The target was a flavodoxin-like domain-containing protein from Actinomycetes.

Target sequence: MRALVVYESSFGNTGQVAQAVWEGMRRRLSDVALLDVAHAPRRLPPELELLVVGAPTQAFGMSRPSTREDARRTAGEDPSDLSFGVREWLRELEPPERPVHAATFDTRIHTPHVPGSAAVGAWRVLRRDGYQVSAEAESFWVLGIRGPLRDGELDRAQSWGTSLVSLLRGPHPIGPVGAPVG

Starting minibinder: RRRRSFLDLDDDDDLDDDERIRAIYEDLMRFAPRGAADELADAYRKYARNPDDDDDDFLYFLYRFLKKNEDNEEVSPDEQQYFGRLLAAFFVF

Modelled complex:
Amino acid sequence: MRALVVYESSFGNTGQVAQAVWEGMRRRLSDVALLDVAHAPRRLPPELELLVVGAPTQAFGMSRPSTREDARRTAGEDPSDLSFGVREWLRELEPPERPVHAATFDTRIHTPHVPGSAAVGAWRVLRRDGYQVSAEAESFWVLGIRGPLRDGELDRAQSWGTSLVSLLRGPHPIGPVGAPVG
Amino acid sequence: RRRRSFLDLDDDDDLDDDERIRAIYEDLMRFAPRGAADELADAYRKYARNPDDDDDDFLYFLYRFLKKNEDNEEVSPDEQQYFGRLLAAFFVF
Repeated sequence: MRALVVYESSFGNTGQVAQAVWEGMRRRLSDVALLDVAHAPRRLPPELELLVVGAPTQAFGMSRPSTREDARRTAGEDPSDLSFGVREWLRELEPPERPVHAATFDTRIHTPHVPGSAAVGAWRVLRRDGYQVSAEAESFWVLGIRGPLRDGELDRAQSWGTSLVSLLRGPHPIGPVGAPVG
Repeated sequence: RRRRSFLDLDDDDDLDDDERIRAIYEDLMRFAPRGAADELADAYRKYARNPDDDDDDFLYFLYRFLKKNEDNEEVSPDEQQYFGRLLAAFFVF
């Protein structure tokens, strides 16, 4: 496993983005896993070269037990785990023993322009813990509290995922970074 | 009035997150019930000392502060409306 995408999702929007990112990475790299944060390992495989972390932005940042409860109440659904999300996973994640690239993304509402980003929060934790965070934290826009994603965001997520593979300096990458995407 | 409130800021403004956080803080200090103003000021001072390390905790404090005060009867109707608009803007997914 050379790359791993780990995500948290409350309404499915972040999960759709994570799927699209994983698909984009798979265009250039066959050895990519996609995991819900509830099943993500606390010790990463020693051969891992790229970690991608995705989370919904809740109350300006990475989710907390109370914001997950509020999301459940808003959705009218019964979330499976209120006590665990990307915030807790990153806290428990072992630091890398070798250089590992990391990238982060979130889902957010664009308007009004409020402060805070789960992607930036995760990015800062990963940087502090010794990951190589060359890519800027990325946001994918939802139209409202429950979604849906803005038109074009899944295509943008695929393109972004493809571009992330260029961070890997393996012996011979299949194509140049930024190859045109339709 | 000395400047626009946070909810009046243009989406085209080039304000960073710290500047937007300060704008929210200044608005809330105008409207905070007297007993809550000290708590809010203390939380902001902690954040301002280490913005990159404490912005996440302060933003979560703001969320809890708004939730706690959205039904506060000591707050005027105009202030309740402002809190409701701010809460709606910050409940994101």

All structures and binding changes here were computed by a model, not measured.

The first mutant carried Y63I, F90L and F93H. Binder Y63 had hydrogen-bonded to target D70, F90 had rested on target F60 and V114, and F93 on target F11, A71 and I145. Together, the swaps severely compromised predicted affinity. No reliable pose emerged to explain why, and the starting design remained the parent.

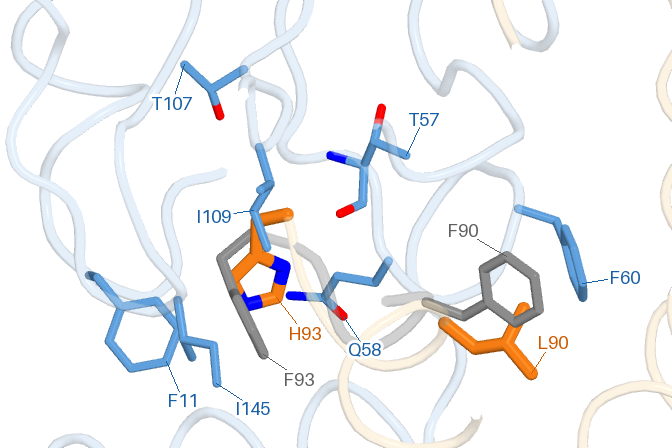
Binder F93H and F90L near target F11, F60 and I145, with old side chains gray, new ones orange and target residues blue. The close-ups each come from a single predicted structure, whose polar contacts are dashed; the description keeps to bonds found in a majority of the models.

Next came R20V, F91A and F93Q. R20 had touched target H113 and P115, and F91 target D70 and A71. The predicted outcome for binding was essentially no change, so the parent stayed. V20 kept both neighbors, A91 made little contact, and Q93 met target S10, F11 and P56, suggesting that neither ring was essential here.

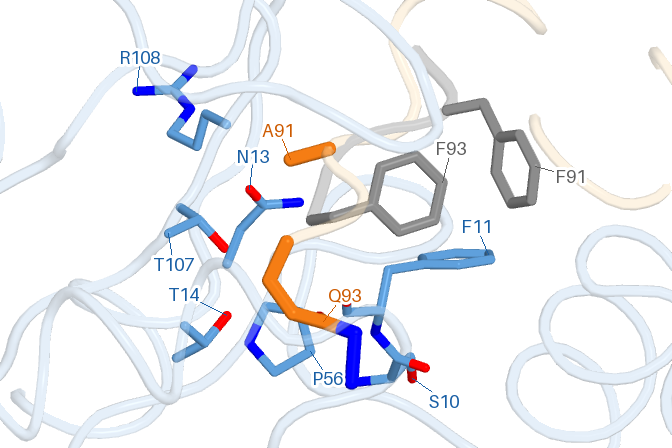
Binder F93Q and F91A near target S10, F11 and P56, with the old binder overlaid on the new pose.

D11E, F91L and V92A altered an aspartate grazing target H113, the ring beside target D70, and a valine against target T57, R108 and I109. Relative to the parent, the modelled interaction was neither stronger nor weaker, and nothing was kept. L91 reached target I145, perhaps offsetting A92's sparse contacts.

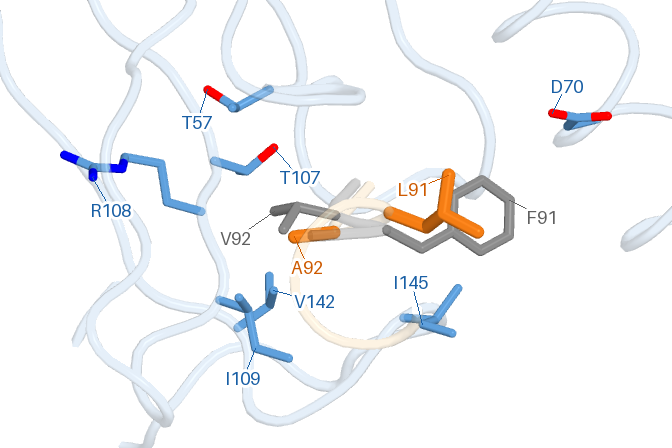
Binder V92A and F91L near target T57, R108 and I145.

D52E, Y60F and F93Q changed a residue skimming target R124, a tyrosine hydrogen-bonded to target S66, and the terminal ring on target F11. This form was predicted to grip more tightly and became the parent. Binder F60 still lay against target R64 without the hydroxyl's bond, while E52 and Q93 made only glancing contacts, leaving the gain unexplained.

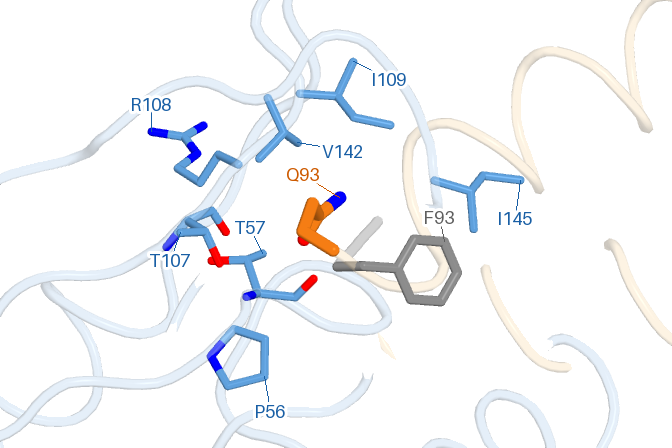
Binder F93Q near target P56, T107 and I145.

In D17E, A88D and A89I, the original residues had touched target P115, I145 (faintly) and P112, respectively. Against the parent, predicted binding was equivalent, and the swaps were dropped. E17 preserved the bond to target G116's backbone and I89 met target T111 and V114, so both sites apparently had spare room.

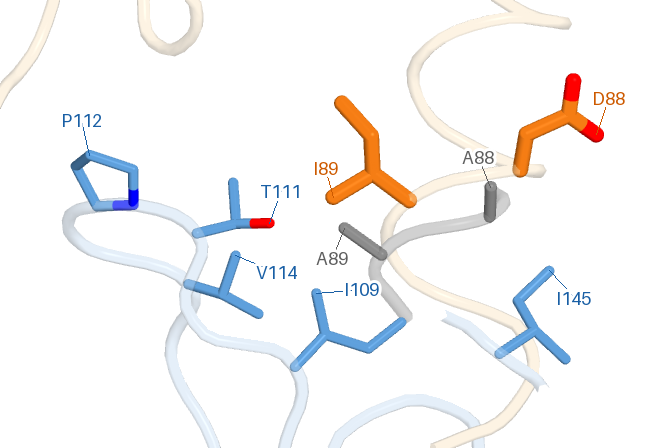
Binder A89I and A88D near target T111, V114 and I145.

I21Y, L59P and F60S replaced side chains lying on target P115, F60 and R64, respectively. Introduced into the binder, they gave far lower computed affinity and no dependable pose. Proline may have disrupted the binder's third helix, though its effect was not isolated.

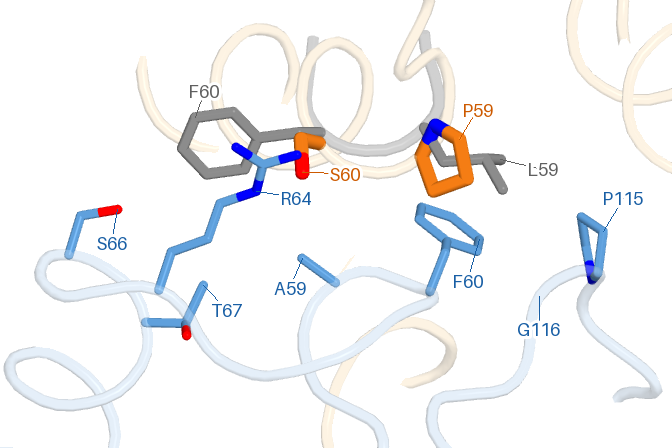
Binder L59P and F60S near target F60, R64 and P115, overlaid on the earlier pose.

The next change was D55Q, F90A and Q93S. D55 had formed a salt bridge with target R124, F90 had leaned on target F60 and V114, and Q93 had been loosely engaged. The outcome was a large predicted improvement, making this the parent. Q55 hydrogen-bonded to target R124, while A90 and S93 added backbone bonds to target F60 and I145, respectively. Removing bulk may have let the binder's main chain settle closer.

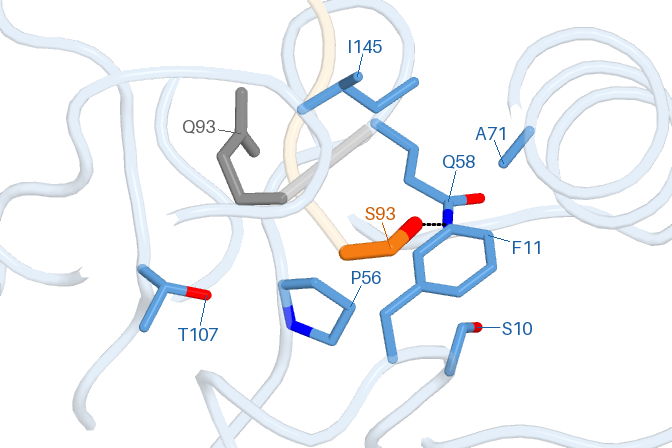
Binder Q93S near target S10, F11 and I145.

D10Q, V92A and S93Q followed. D10 had grazed target P112, V92 had touched target T107, R108, I109 and V142, and S93 target S10 and F11. The swaps strengthened the modelled interaction and were carried forward. Q10's backbone bonded to target H113, A92's to target T107, and Q93 added bonds to target N13 and Q58. This wider hydrogen-bond network plausibly helped.

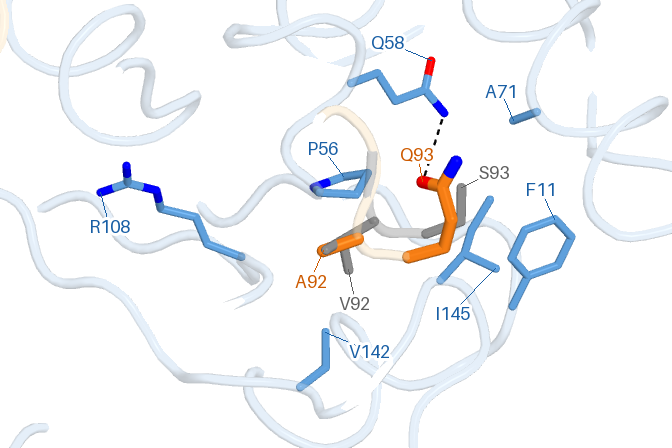
Binder S93Q and V92A near target F11, Q58 and R108.

D11A, A89I and F91L altered residues on target P112, on target T111 and V114, and across a target patch including Q58, T67 and D70. This form was expected to grip about as tightly and was not adopted. L91 retained only target D70, but a new salt bridge from binder K67 to that residue may have compensated.

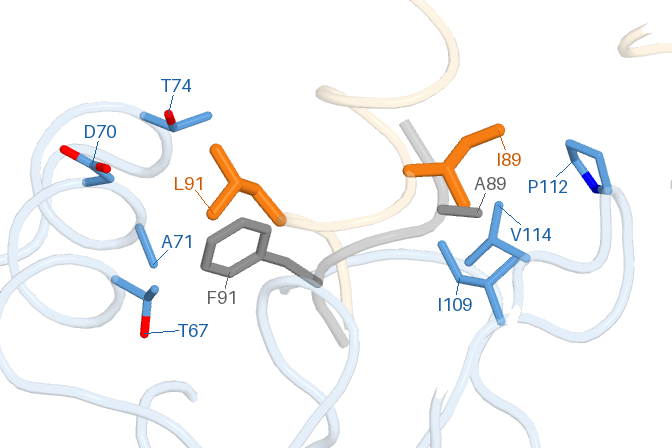
Binder F91L and A89I near target D70, A71 and V114.

Another mutant combined D12H, D17I and Y63N. D12 had skimmed target H113, D17 had bonded to target G116, and Y63 had touched target A59, F60 and D70. Versus the parent, predicted binding was far weaker. No trustworthy pose resulted, so lost aromatic packing and hydrogen bonds were only possible causes.

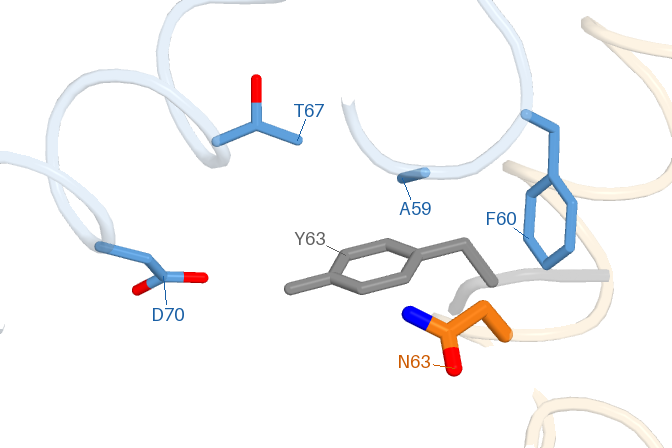
Binder Y63N near target A59, F60, T67 and D70.

D56N, A89R and A90G replaced an aspartate paired with target R64 and R87, and alanines against target V114 and F60. The swaps sharply reduced computed affinity. N56 made hydrogen bonds in place of salt bridges, R89 bonded to target T111, and G90 kept its backbone bonds but lost packing against target F60. Lost charge and a more flexible helix were both plausible reasons.

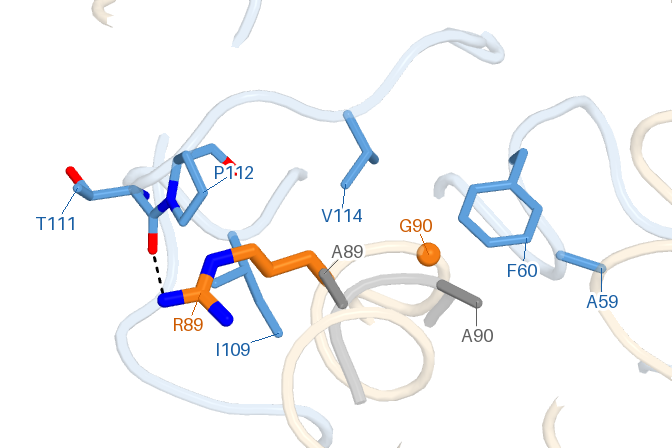
Binder A90G and A89R near target F60, T111 and V114.

Then came D17N, E52D and L59V. D17 and L59 had both touched target P115, and E52 had paired with target R127. The predicted outcome was a steep decline. N17 and V59 both lost the target proline, and D52 paired with target R124 instead. Thinner packing around that proline probably contributed.

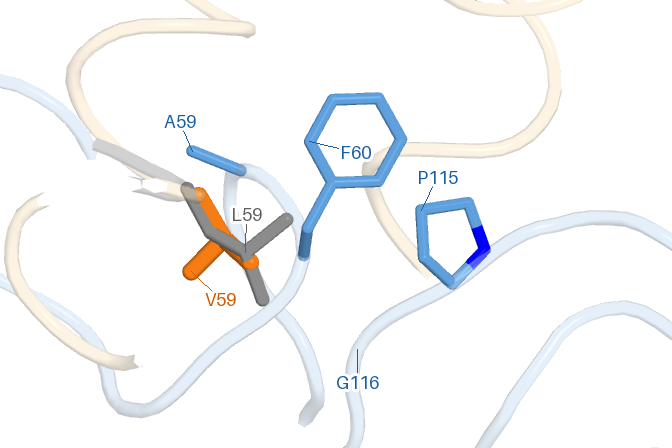
Binder L59V near target F60 and P115.

D56E, A89L and F91T changed the aspartate bridging target R64 and R87, the alanine by target V114, and the ring on target T67 and D70. Relative to the parent, the modelled interaction became much weaker. E56 held only target R87, L89 met target P112 and V114, and T91 hardly engaged. Keeping the charge at binder position 56 apparently did not preserve the bridging geometry.

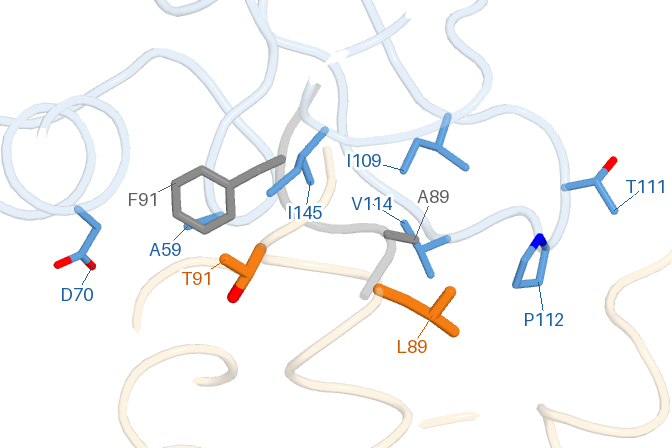
Binder F91T and A89L near target D70, V114 and I145.

In D11A, F60E and F91Y, the old residues had contacted target P112, target R64 and T67, and the target patch around D70. This form was predicted to grip far less tightly. A11 disengaged, E60 retained only target R64, and Y91 merely skimmed the patch. Since D11A had appeared in a neutral mutant, the phenylalanine swaps were likelier causes.

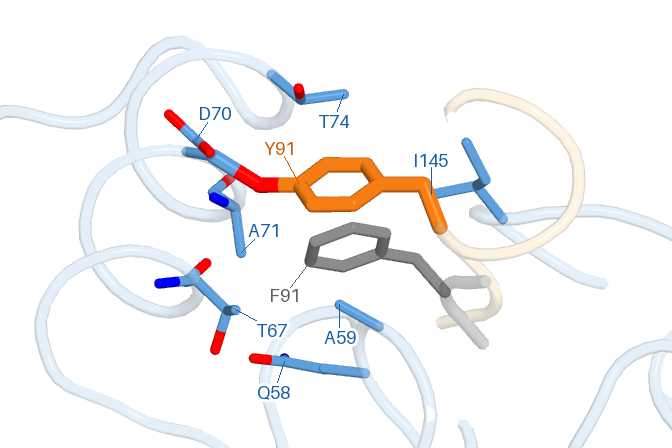
Binder F91Y near target T67, D70 and I145.

I21A, Q55E and F91H replaced residues touching target P115, R124 and the D70 patch, respectively. Against the parent, computed binding was much weaker. E55 gained a salt bridge to target R124, but A21 lost contact and H91 kept only target I145. The lost hydrophobic packing seemingly outweighed the new charge pair.

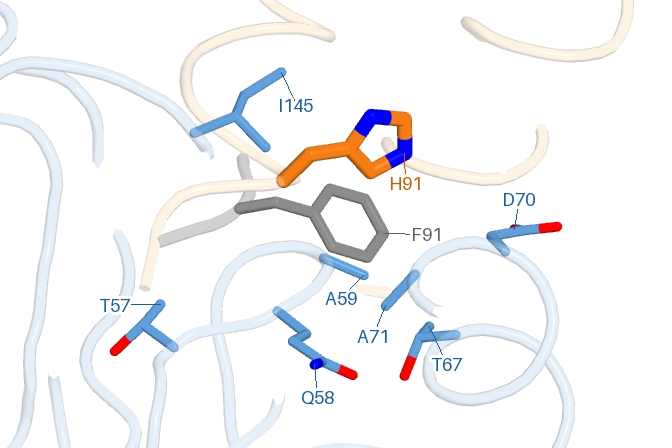
Binder F91H near target Q58, D70 and I145.

L7R, D56P and L62M altered a leucine grazing target P112 and H113, the aspartate bridging target R64 and R87, and a leucine on target F60. In the binder, they greatly compromised predicted affinity. The pose shifted, R7 found no stable partner, and M62 kept its contact. P56 lost both salt bridges and may also have distorted the helix.

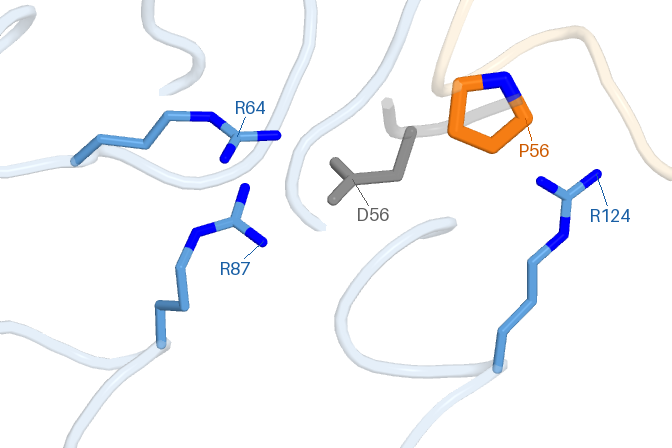
Binder D56P near target R64, R87 and R124.

Q55R, D56G and L59K changed a helical stretch that had met target R124, R64, R87, F60 and P115. The outcome for modelled binding was a large decline, with no credible pose. Adding positive charge near target arginines while removing an acid and a hydrophobic contact was probably unfavorable.

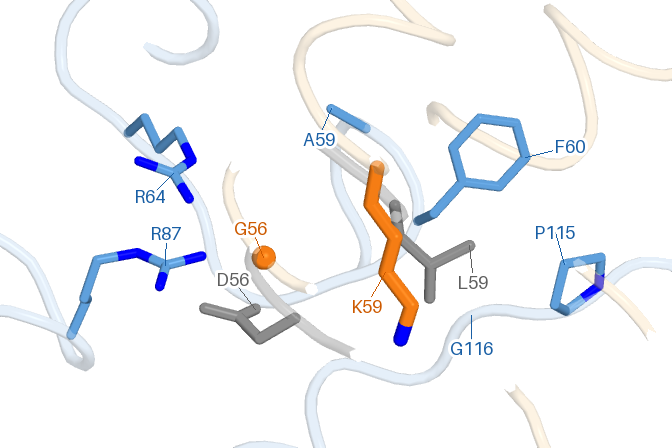
Binder L59K and D56G near target F60, R64 and R87.

R20H, I24W and Q93V replaced two residues on target P115 and the glutamine bonded to target N13, Q58 and I145. The swaps made the predicted interaction weaker than the parent's. H20 kept its neighbors and W24 also reached target F60, but V93 packed without hydrogen bonds, and binder D17 lost its bond to target G116. Those polar losses may have explained the drop.

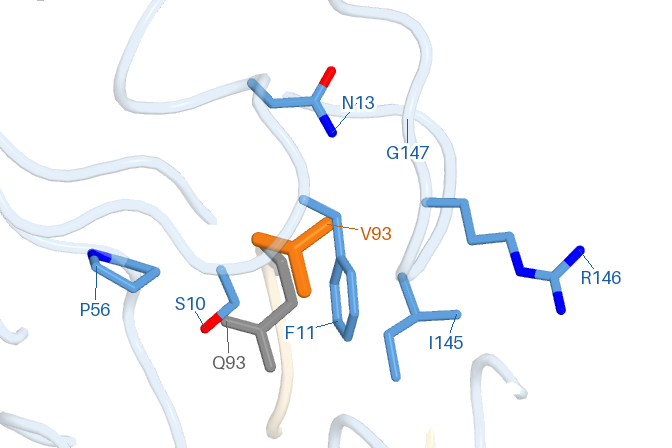
Binder Q93V near target F11, N13 and I145.

The best design overall was the eighth mutant, predicted to bind far better than the start and carrying D10Q, D52E, D55Q, Y60F, F90A, V92A and F93Q.

Final sequence: RRRRSFLDLQDDDDLDDDERIRAIYEDLMRFAPRGAADELADAYRKYARNPEDDQDDFLFFLYRFLKKNEDNEEVSPDEQQYFGRLLAAAFAQ

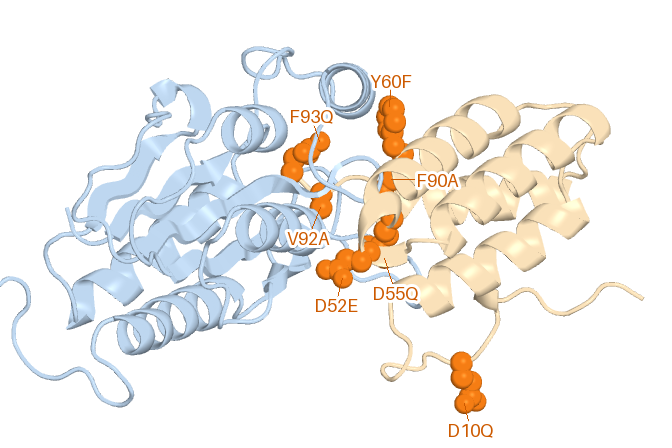
The final complex, with the target pale blue, the binder pale orange and changed side chains as orange spheres.

The predictions favored a binder whose C-terminal backbone hydrogen-bonded to the target, with alanines at 90 and 92 and glutamine at 93. Phenylalanine at 91 made broad contact, though leucine was tolerated. Hydrophobic binder residues I21, I24, L59, L62 and Y63 covered target P115 and F60, while binder D17 held target G116's backbone. Facing the target's arginines, the preferred residues were acidic at 52, 56 and 57, with glutamine at 55 and phenylalanine at 60.

Because swaps came in groups, individual effects remained inferences. The predictions disfavored mutants that replaced binder D56, L59 or Y63, put a polar group at 91, or introduced proline or glycine into the contacting helices.